Designing an antibody Fv against an AMP-binding enzyme

Target, an AMP-binding enzyme: MIITSGYRVSPQEVEGAIADHPAVADAAVIGVPDDERGTVPKAFVVTTDEDRQTPELKERIGDRVKDGLAPYEYPRTIEFVDELPKTSTGKVRRQTLRERAGITDS

Starting Fv, with heavy (HC) and light (LC) chains each numbered sequentially: VH: EVQLVESGGGLVQPGGSLRLSCAASGFSVSDYRMHWVRQSPGKGLEWVARIAKRFSITRYADSVKGRFTISADTSKNTAYLQMNSLRAEDTAIYYCSRTLGGGDPALAYWGQGTLVTVSS VL: DIQMTQSPILLSASVGDRVTITCRASQDVEDDLAWYQQRTNGSPRLLIYSASSLQSGVPSRFSGSRSGTDFTLTISSLQPEDIADYYCQQGWTDVATFGAGTKVEIK

The predicted pose of the binder on its target:
Amino acid sequence: MIITSGYRVSPQEVEGAIADHPAVADAAVIGVPDDERGTVPKAFVVTTDEDRQTPELKERIGDRVKDGLAPYEYPRTIEFVDELPKTSTGKVRRQTLRERAGITDS
Amino acid sequence: EVQLVESGGGLVQPGGSLRLSCAASGFSVSDYRMHWVRQSPGKGLEWVARIAKRFSITRYADSVKGRFTISADTSKNTAYLQMNSLRAEDTAIYYCSRTLGGGDPALAYWGQGTLVTVSS
Amino acid sequence: DIQMTQSPILLSASVGDRVTITCRASQDVEDDLAWYQQRTNGSPRLLIYSASSLQSGVPSRFSGSRSGTDFTLTISSLQPEDIADYYCQQGWTDVATFGAGTKVEIK
Repeated sequence: MIITSGYRVSPQEVEGAIADHPAVADAAVIGVPDDERGTVPKAFVVTTDEDRQTPELKERIGDRVKDGLAPYEYPRTIEFVDELPKTSTGKVRRQTLRERAGITDS
Repeated sequence: EVQLVESGGGLVQPGGSLRLSCAASGFSVSDYRMHWVRQSPGKGLEWVARIAKRFSITRYADSVKGRFTISADTSKNTAYLQMNSLRAEDTAIYYCSRTLGGGDPALAYWGQGTLVTVSS
Repeated sequence: DIQMTQSPILLSASVGDRVTITCRASQDVEDDLAWYQQRTNGSPRLLIYSASSLQSGVPSRFSGSRSGTDFTLTISSLQPEDIADYYCQQGWTDVATFGAGTKVEIK
């Protein structure tokens, strides 16, 4: 669960909205630090076609999320990745994504 | 050309149920967020519920959570508000509304409203 | 929970006057602020979206502005058809919170 300015954001709902876009093969969302909001959503996106990992596609995926979610739930950033880190049962390793985003738990 | 027509309002006793309909034309209810907003006599506008049908996401105001259910039927291009356990304070004109789109949450289109009266 | 404090509650002005209505959000809602007009017996009508963008078909005498969490709707020259209630609404959260409204009338 992500808390943005005191409001709860469900990573699963944001991931589902992102994955609705036909160019998205897989998505994971984590909370990252933000100076004004405390924590904001960041999305990691696996595309169906690596040759189309462009700023324009990133914007179009973001626009798709906006059709289903309120502004406070929008991912502030979208990062293309080749694959998501997963456990042997297929669950996303969110701590690995936090480390990739430079988040330290101290 | 975008049109929203509410129906199903009426007089109902406290504790009763009523289902409102919002028939849409000029767009698909699956492509835009749909809202219910109400306005009671002498009060301003109060948001009630929204649905993003494509994403299966619904949200409710705290005052109606657990009593009201928003839904949409794409084949009939209609949104619904099922209202159960009605209270006197639910008396209002109920508007159906659609967002502007393109990621803007503003409510660009509104129906004419349907009156719900909850009275003994 | 975000509260929208709208003022004044009642505004009496003459035709041709410049009128302003203000709305303050209890926390940052970015530019996700809309203004609506509602005439007697009518449905709400969107005037301004994204704090300052004029909706299609709305006269250019209407404008919106933002300073932090303070938002203003301005009617540059009040017309008789502008007699209505006006509402601001934040759309940043799930709960689309409306201001209490401003009644605009002609002296």

All structures and binding effects here are computed, and none has been tested by experiment.

What does LC p.Asp94Glu do in CDR-L3?

Prediction: Computed binding goes down sharply. LC Asp94 hydrogen-bonds to and rests against target Tyr72, near the like charge of target Glu73. The variant cannot be placed reliably on the target. Glutamate keeps the charge but reaches farther, which may spoil the fit against the tyrosine.

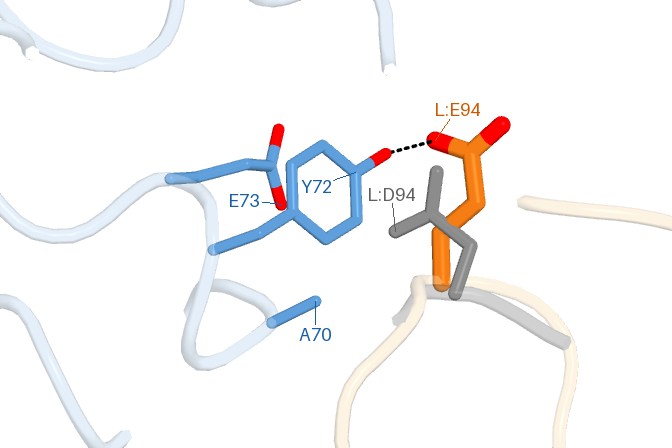
LC p.Asp94Glu beside target Ala70, Tyr72 and Glu73, with the old side chain gray, the new one orange and target residues blue. Here and below, any dashes link polar atoms that lie close in one sampled model; the description keeps to bonds found in a majority of the models.

How does LC p.Trp92Val, also in CDR-L3, fare?

Prediction: It brings a large predicted loss. LC Trp92 lies against target Thr4, Tyr7, Arg37, Pro71 and Tyr72, and forms a backbone-to-backbone hydrogen bond with that last residue. No dependable binding mode emerges with valine, which is probably too small to cover the same surface.

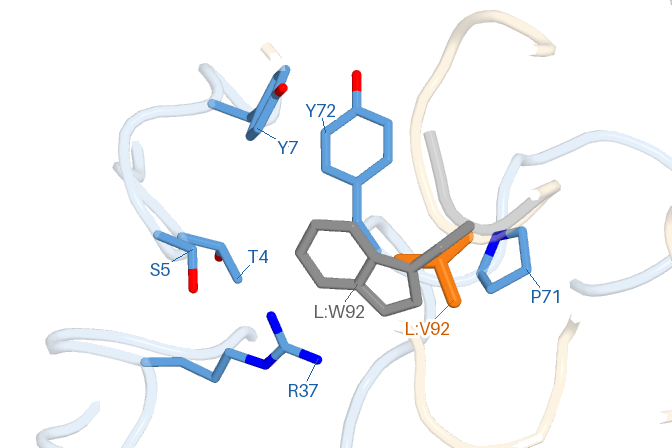
LC p.Trp92Val overlaid on the earlier pose, with target Tyr7, Arg37, Pro71 and Tyr72.

What happens with HC p.Phe55Leu/HC p.Gly102Ala/LC p.Asp94Arg?

Prediction: The modelled interaction gets much weaker. In CDR-H2, HC Phe55 sits against the target's helical residues Ala17, Asp20, Arg64, Asp67 and Gly68, while HC Gly102 in CDR-H3 only grazes target Asp67. The variant's placement is uncertain. Losing the aromatic ring or lengthening LC residue 94 could be responsible, but the edits cannot be judged separately.

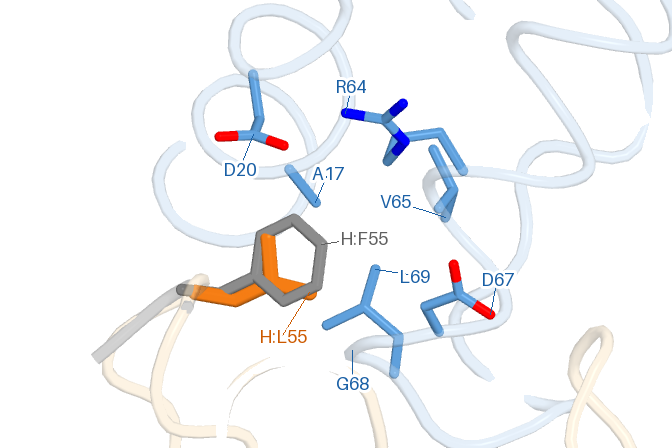
HC p.Phe55Leu overlaid on the earlier pose, with target Ala17, Asp20, Arg64, Asp67 and Gly68.

What is the effect of HC p.Arg33Leu in CDR-H1?

Prediction: Predicted affinity increases, and this becomes the best design so far. HC Arg33 leaned on target Asp67 and hydrogen-bonded to the backbone of target Leu69; leucine fits against target Asp67 and Gly68. HC Gly102 gains a backbone hydrogen bond to target Asp67, although HC Arg50 loses its bond to target Gly68 and HC Phe55 leaves target Asp67. A compact nonpolar side chain may let the neighboring loop settle closer.

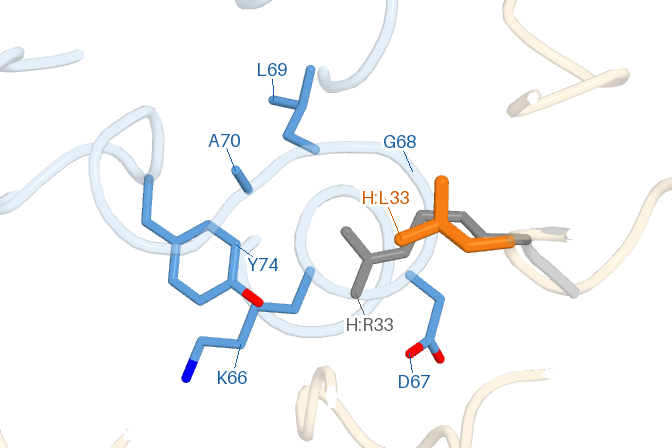
HC p.Arg33Leu with target Asp67, Gly68 and Leu69.

How does HC p.Asp31Ser/HC p.Arg59Gln/HC p.Gly103Thr compare?

Prediction: Computed binding drops steeply. Beforehand, HC Asp31 hardly meets target Asp67, HC Arg59 forms salt bridges with target Glu13 and Glu73, and the HC Gly103 backbone hydrogen-bonds to target Asp67 and Tyr74. The variant finds no convincing position. Glutamine removes a complementary charge and threonine may strain the loop, though neither effect is isolated.

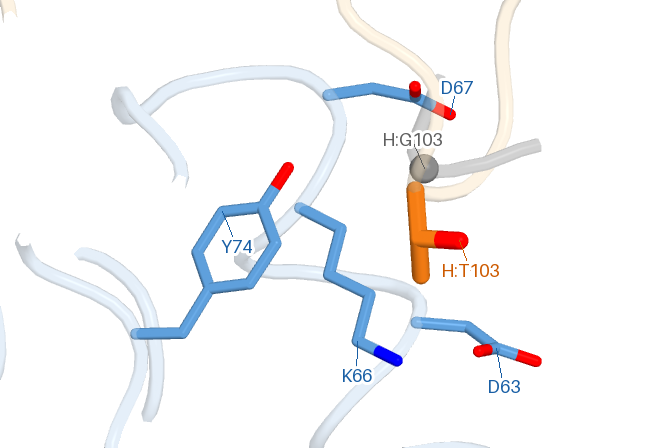
HC p.Gly103Thr overlaid on the earlier pose, with target Asp67 and Tyr74.

What does LC p.Asp32Tyr do in CDR-L1?

Prediction: The modelled interaction gets stronger, so the edit is kept. Both side chains touch target Pro71, but an aromatic ring plausibly suits proline's nonpolar face better than a carboxylate does. The gain comes even though LC Ile2 loses a backbone hydrogen bond to target Tyr7 and LC Trp92 parts from target Thr4 and Tyr7.

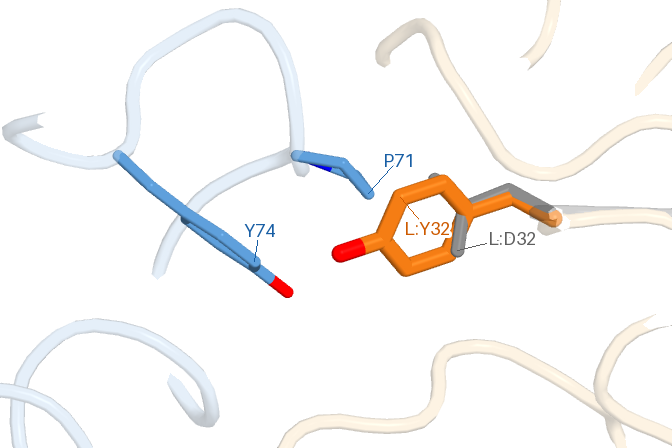
LC p.Asp32Tyr with target Pro71 and Tyr74.

What about LC p.Asp94Pro?

Prediction: Predicted affinity decreases, and the edit is set aside. Proline nestles against target Ala70 and Tyr72 but cannot make aspartate's hydrogen bond to the tyrosine. HC Leu33 also loses touch with target Asp67. In this loop sequence, the added packing apparently fails to make up for those losses.

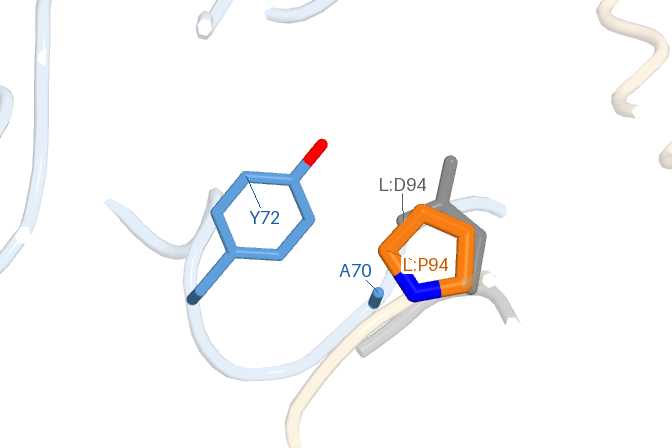
LC p.Asp94Pro with target Ala70 and Tyr72.

What comes of HC p.Ala52Ser/LC p.Thr93Ser/LC p.Asp94Pro?

Prediction: The result is a predicted gain, and all three edits carry forward. HC Ser52 in CDR-H2 touches target Gly68, as alanine did. LC Ser93 keeps threonine's contact with target Tyr7 but not with Tyr72, and LC Pro94 now lies against both tyrosines. LC Trp92 regains target Thr4 and Tyr7, LC Asp28 reaches target Glu36, and HC Leu33 leaves target Asp67.

Since proline alone was unfavorable, its surroundings seem to matter. The smaller LC Ser93 may let the loop reseat, but its contribution cannot be separated from that of HC Ser52.

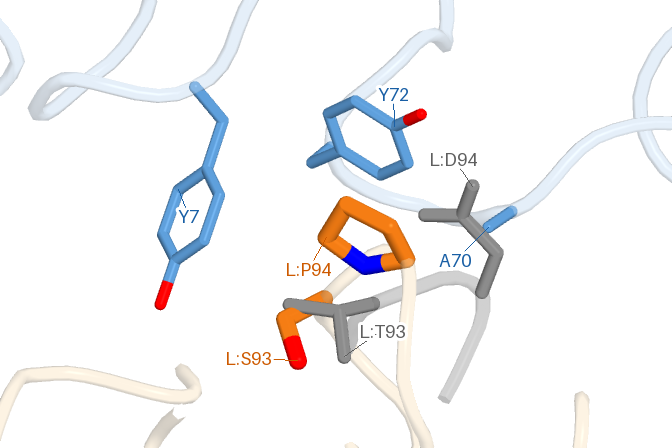
LC p.Thr93Ser/LC p.Asp94Pro with target Tyr7, Ala70 and Tyr72.

How does HC p.Arg59Tyr fare in CDR-H2?

Prediction: Computed binding goes down a long way. Arginine's salt bridges to target Glu13 and Glu73 vanish, and tyrosine only brushes Glu73. Contacts shift elsewhere too: HC Pro105 leaves target Pro71, for example, while LC Pro94 reaches target Ala70. With only one edit made, this is good evidence that the acidic patch favors a positive partner.

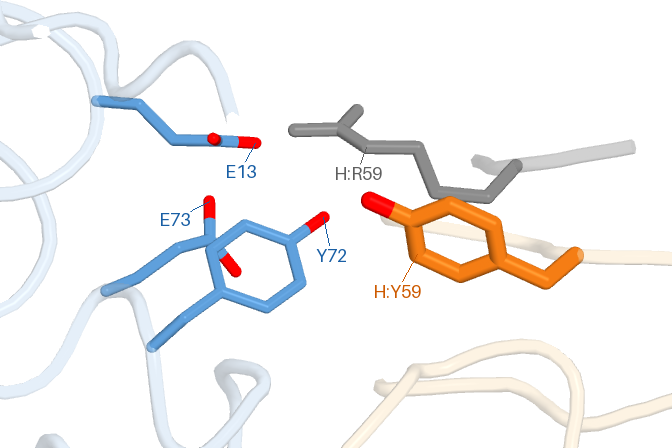
HC p.Arg59Tyr with target Glu13, Tyr72 and Glu73.

What follows from HC p.Ser52Arg?

Prediction: The modelled interaction weakens greatly. HC Ser52 sits directly against target Gly68, and with arginine there is no trustworthy arrangement of the complex. Alanine and serine both fit here, suggesting that the space is too tight for a long side chain.

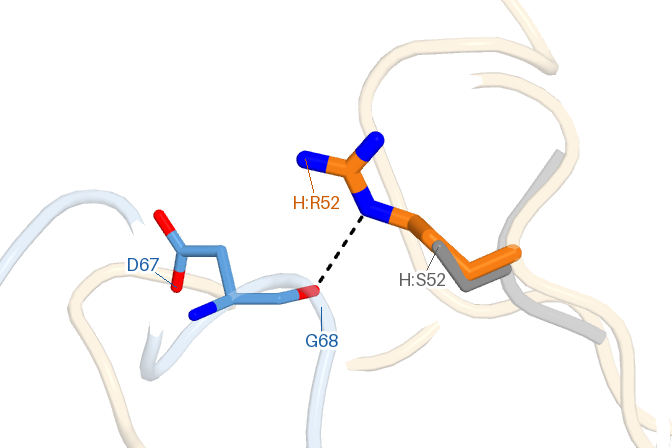
HC p.Ser52Arg overlaid on the earlier pose, with target Asp67 and Gly68.

What does HC p.Leu33His/HC p.Arg59Met/LC p.Asp28Tyr do?

Prediction: There is a large predicted loss. Before the edits, HC Leu33 touches target Gly68 and HC Arg59 pairs with the target glutamates. LC Asp28 in CDR-L1 contacts target Glu36 and Arg37, with a backbone hydrogen bond to the arginine. The variant has no reliable placement. Losing the charge at HC position 59 could be enough, so little can be concluded about the other edits.

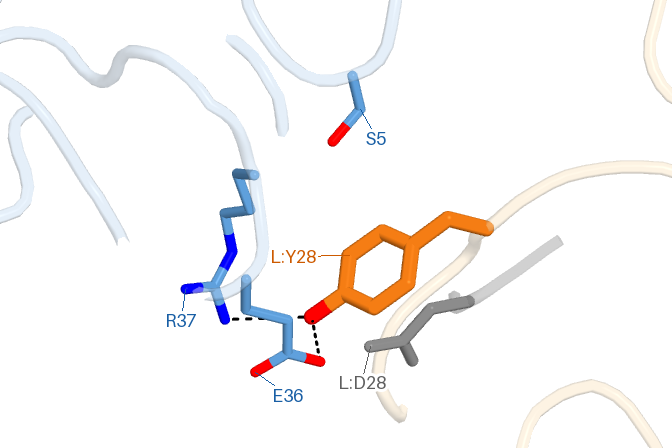
LC p.Asp28Tyr overlaid on the earlier pose, with target Ser5, Glu36 and Arg37.

What is the effect of LC p.Gln27Leu in CDR-L1?

Prediction: Computed binding is essentially unchanged, and glutamine stays. It skims target Ser5 and Tyr7, whereas leucine rests on Ser5. This contact probably lies too near the rim of the interface to matter much.

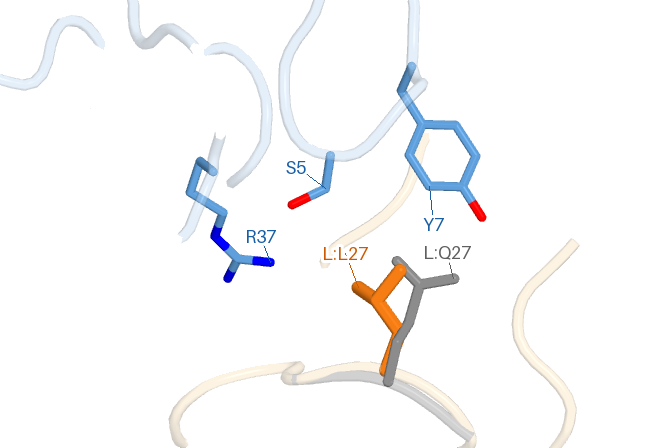
LC p.Gln27Leu with target Ser5, Tyr7 and Arg37.

What happens with LC p.Gly91Gln in CDR-L3?

Prediction: Computed binding goes up, making this the best design so far. Like glycine, glutamine scarcely reaches target Pro71. Farther away, HC Leu33 regains target Asp67 and HC Phe55 meets target Val65, while HC Gly103 loses its backbone hydrogen bond to target Tyr74. The direct contacts do not explain the gain, which may reflect a shift in how the loops sit.

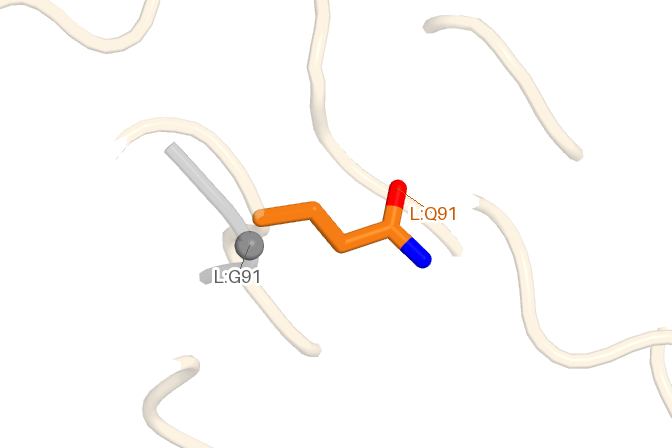
LC p.Gly91Gln, with no target residue near enough to be drawn.

How does LC p.Gln27Glu compare?

Prediction: Predicted affinity holds about level, so the edit is not adopted. Glutamate hydrogen-bonds to target Tyr7, which glutamine only grazed. An exposed hydrogen bond may add little because it replaces bonds to water.

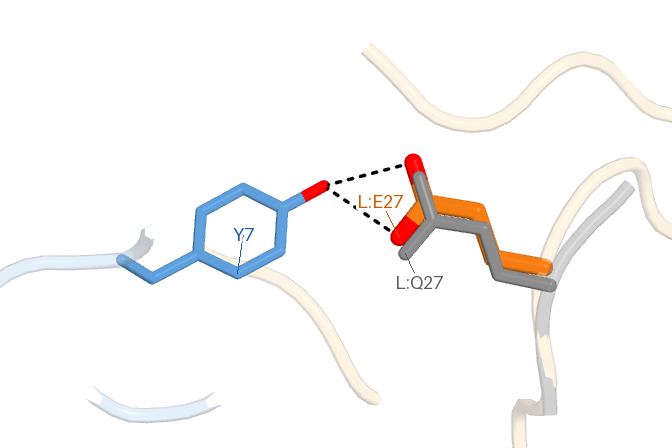
LC p.Gln27Glu with target Tyr7.

What does HC p.Asp31Glu do in CDR-H1?

Prediction: The modelled interaction stays much the same, and aspartate remains. Either acid makes only glancing contact with target Asp67, so the extra length seems to find nothing useful.

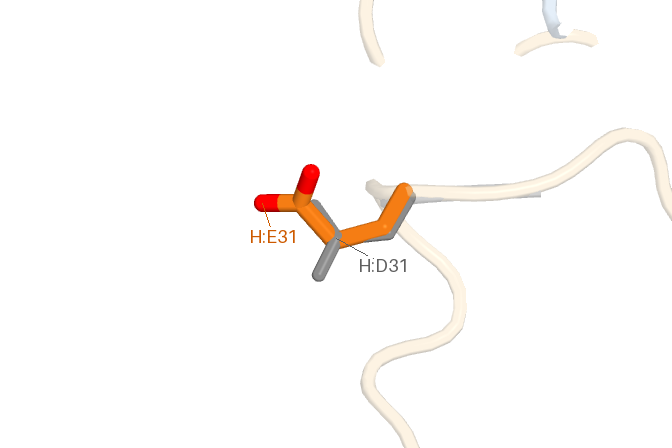
HC p.Asp31Glu, with no target residue near enough to be drawn.

The best design overall carries HC p.Arg33Leu/HC p.Ala52Ser/LC p.Asp32Tyr/LC p.Gly91Gln/LC p.Thr93Ser/LC p.Asp94Pro. Its predicted binding is far stronger than that of the starting Fv, and its interface is modelled with confidence.

Final sequence: VH: EVQLVESGGGLVQPGGSLRLSCAASGFSVSDYLMHWVRQSPGKGLEWVARISKRFSITRYADSVKGRFTISADTSKNTAYLQMNSLRAEDTAIYYCSRTLGGGDPALAYWGQGTLVTVSS VL: DIQMTQSPILLSASVGDRVTITCRASQDVEDYLAWYQQRTNGSPRLLIYSASSLQSGVPSRFSGSRSGTDFTLTISSLQPEDIADYYCQQQWSPVATFGAGTKVEIK

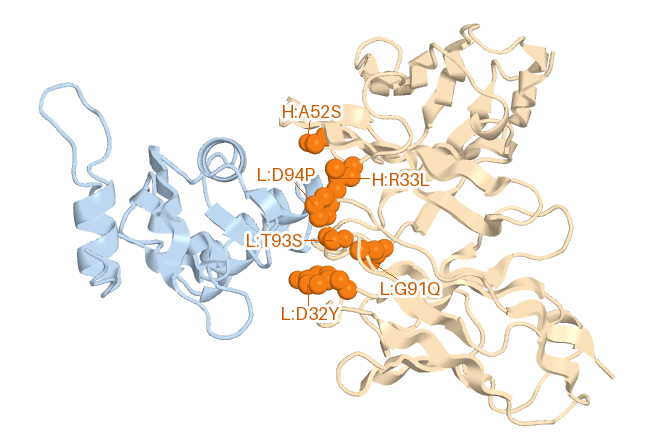
The final complex, with the target pale blue, the binder pale orange and side chains that differ from the start as orange spheres.

For this target, the predictions favor large aromatics around target Pro71: LC Trp92, which also spans target Tyr7, Arg37 and Tyr72, and LC Tyr32, which also meets target Tyr74. They favor a positive charge at HC position 59, facing target Glu13 and Glu73. Near target Asp67 and Gly68, they prefer leucine to arginine at HC position 33 and a small residue at HC position 52. LC Gln91 is favored for unclear reasons, and LC Pro94 only in company with LC Ser93 and HC Ser52.

Other contacts appear in the final model but were never tested singly. HC Phe55 covers the target's helices, the backbones of HC Gly102 and Gly103 bond to target Asp67, HC Arg54 pairs with target Asp20, and LC Glu30 pairs with target Arg37 and Arg76.

The modelled results argue against shrinking LC Trp92, neutralizing HC Arg59, or putting long charged side chains at HC position 52 or LC position 94. The single edits tried at LC position 27 and HC position 31 make little predicted difference.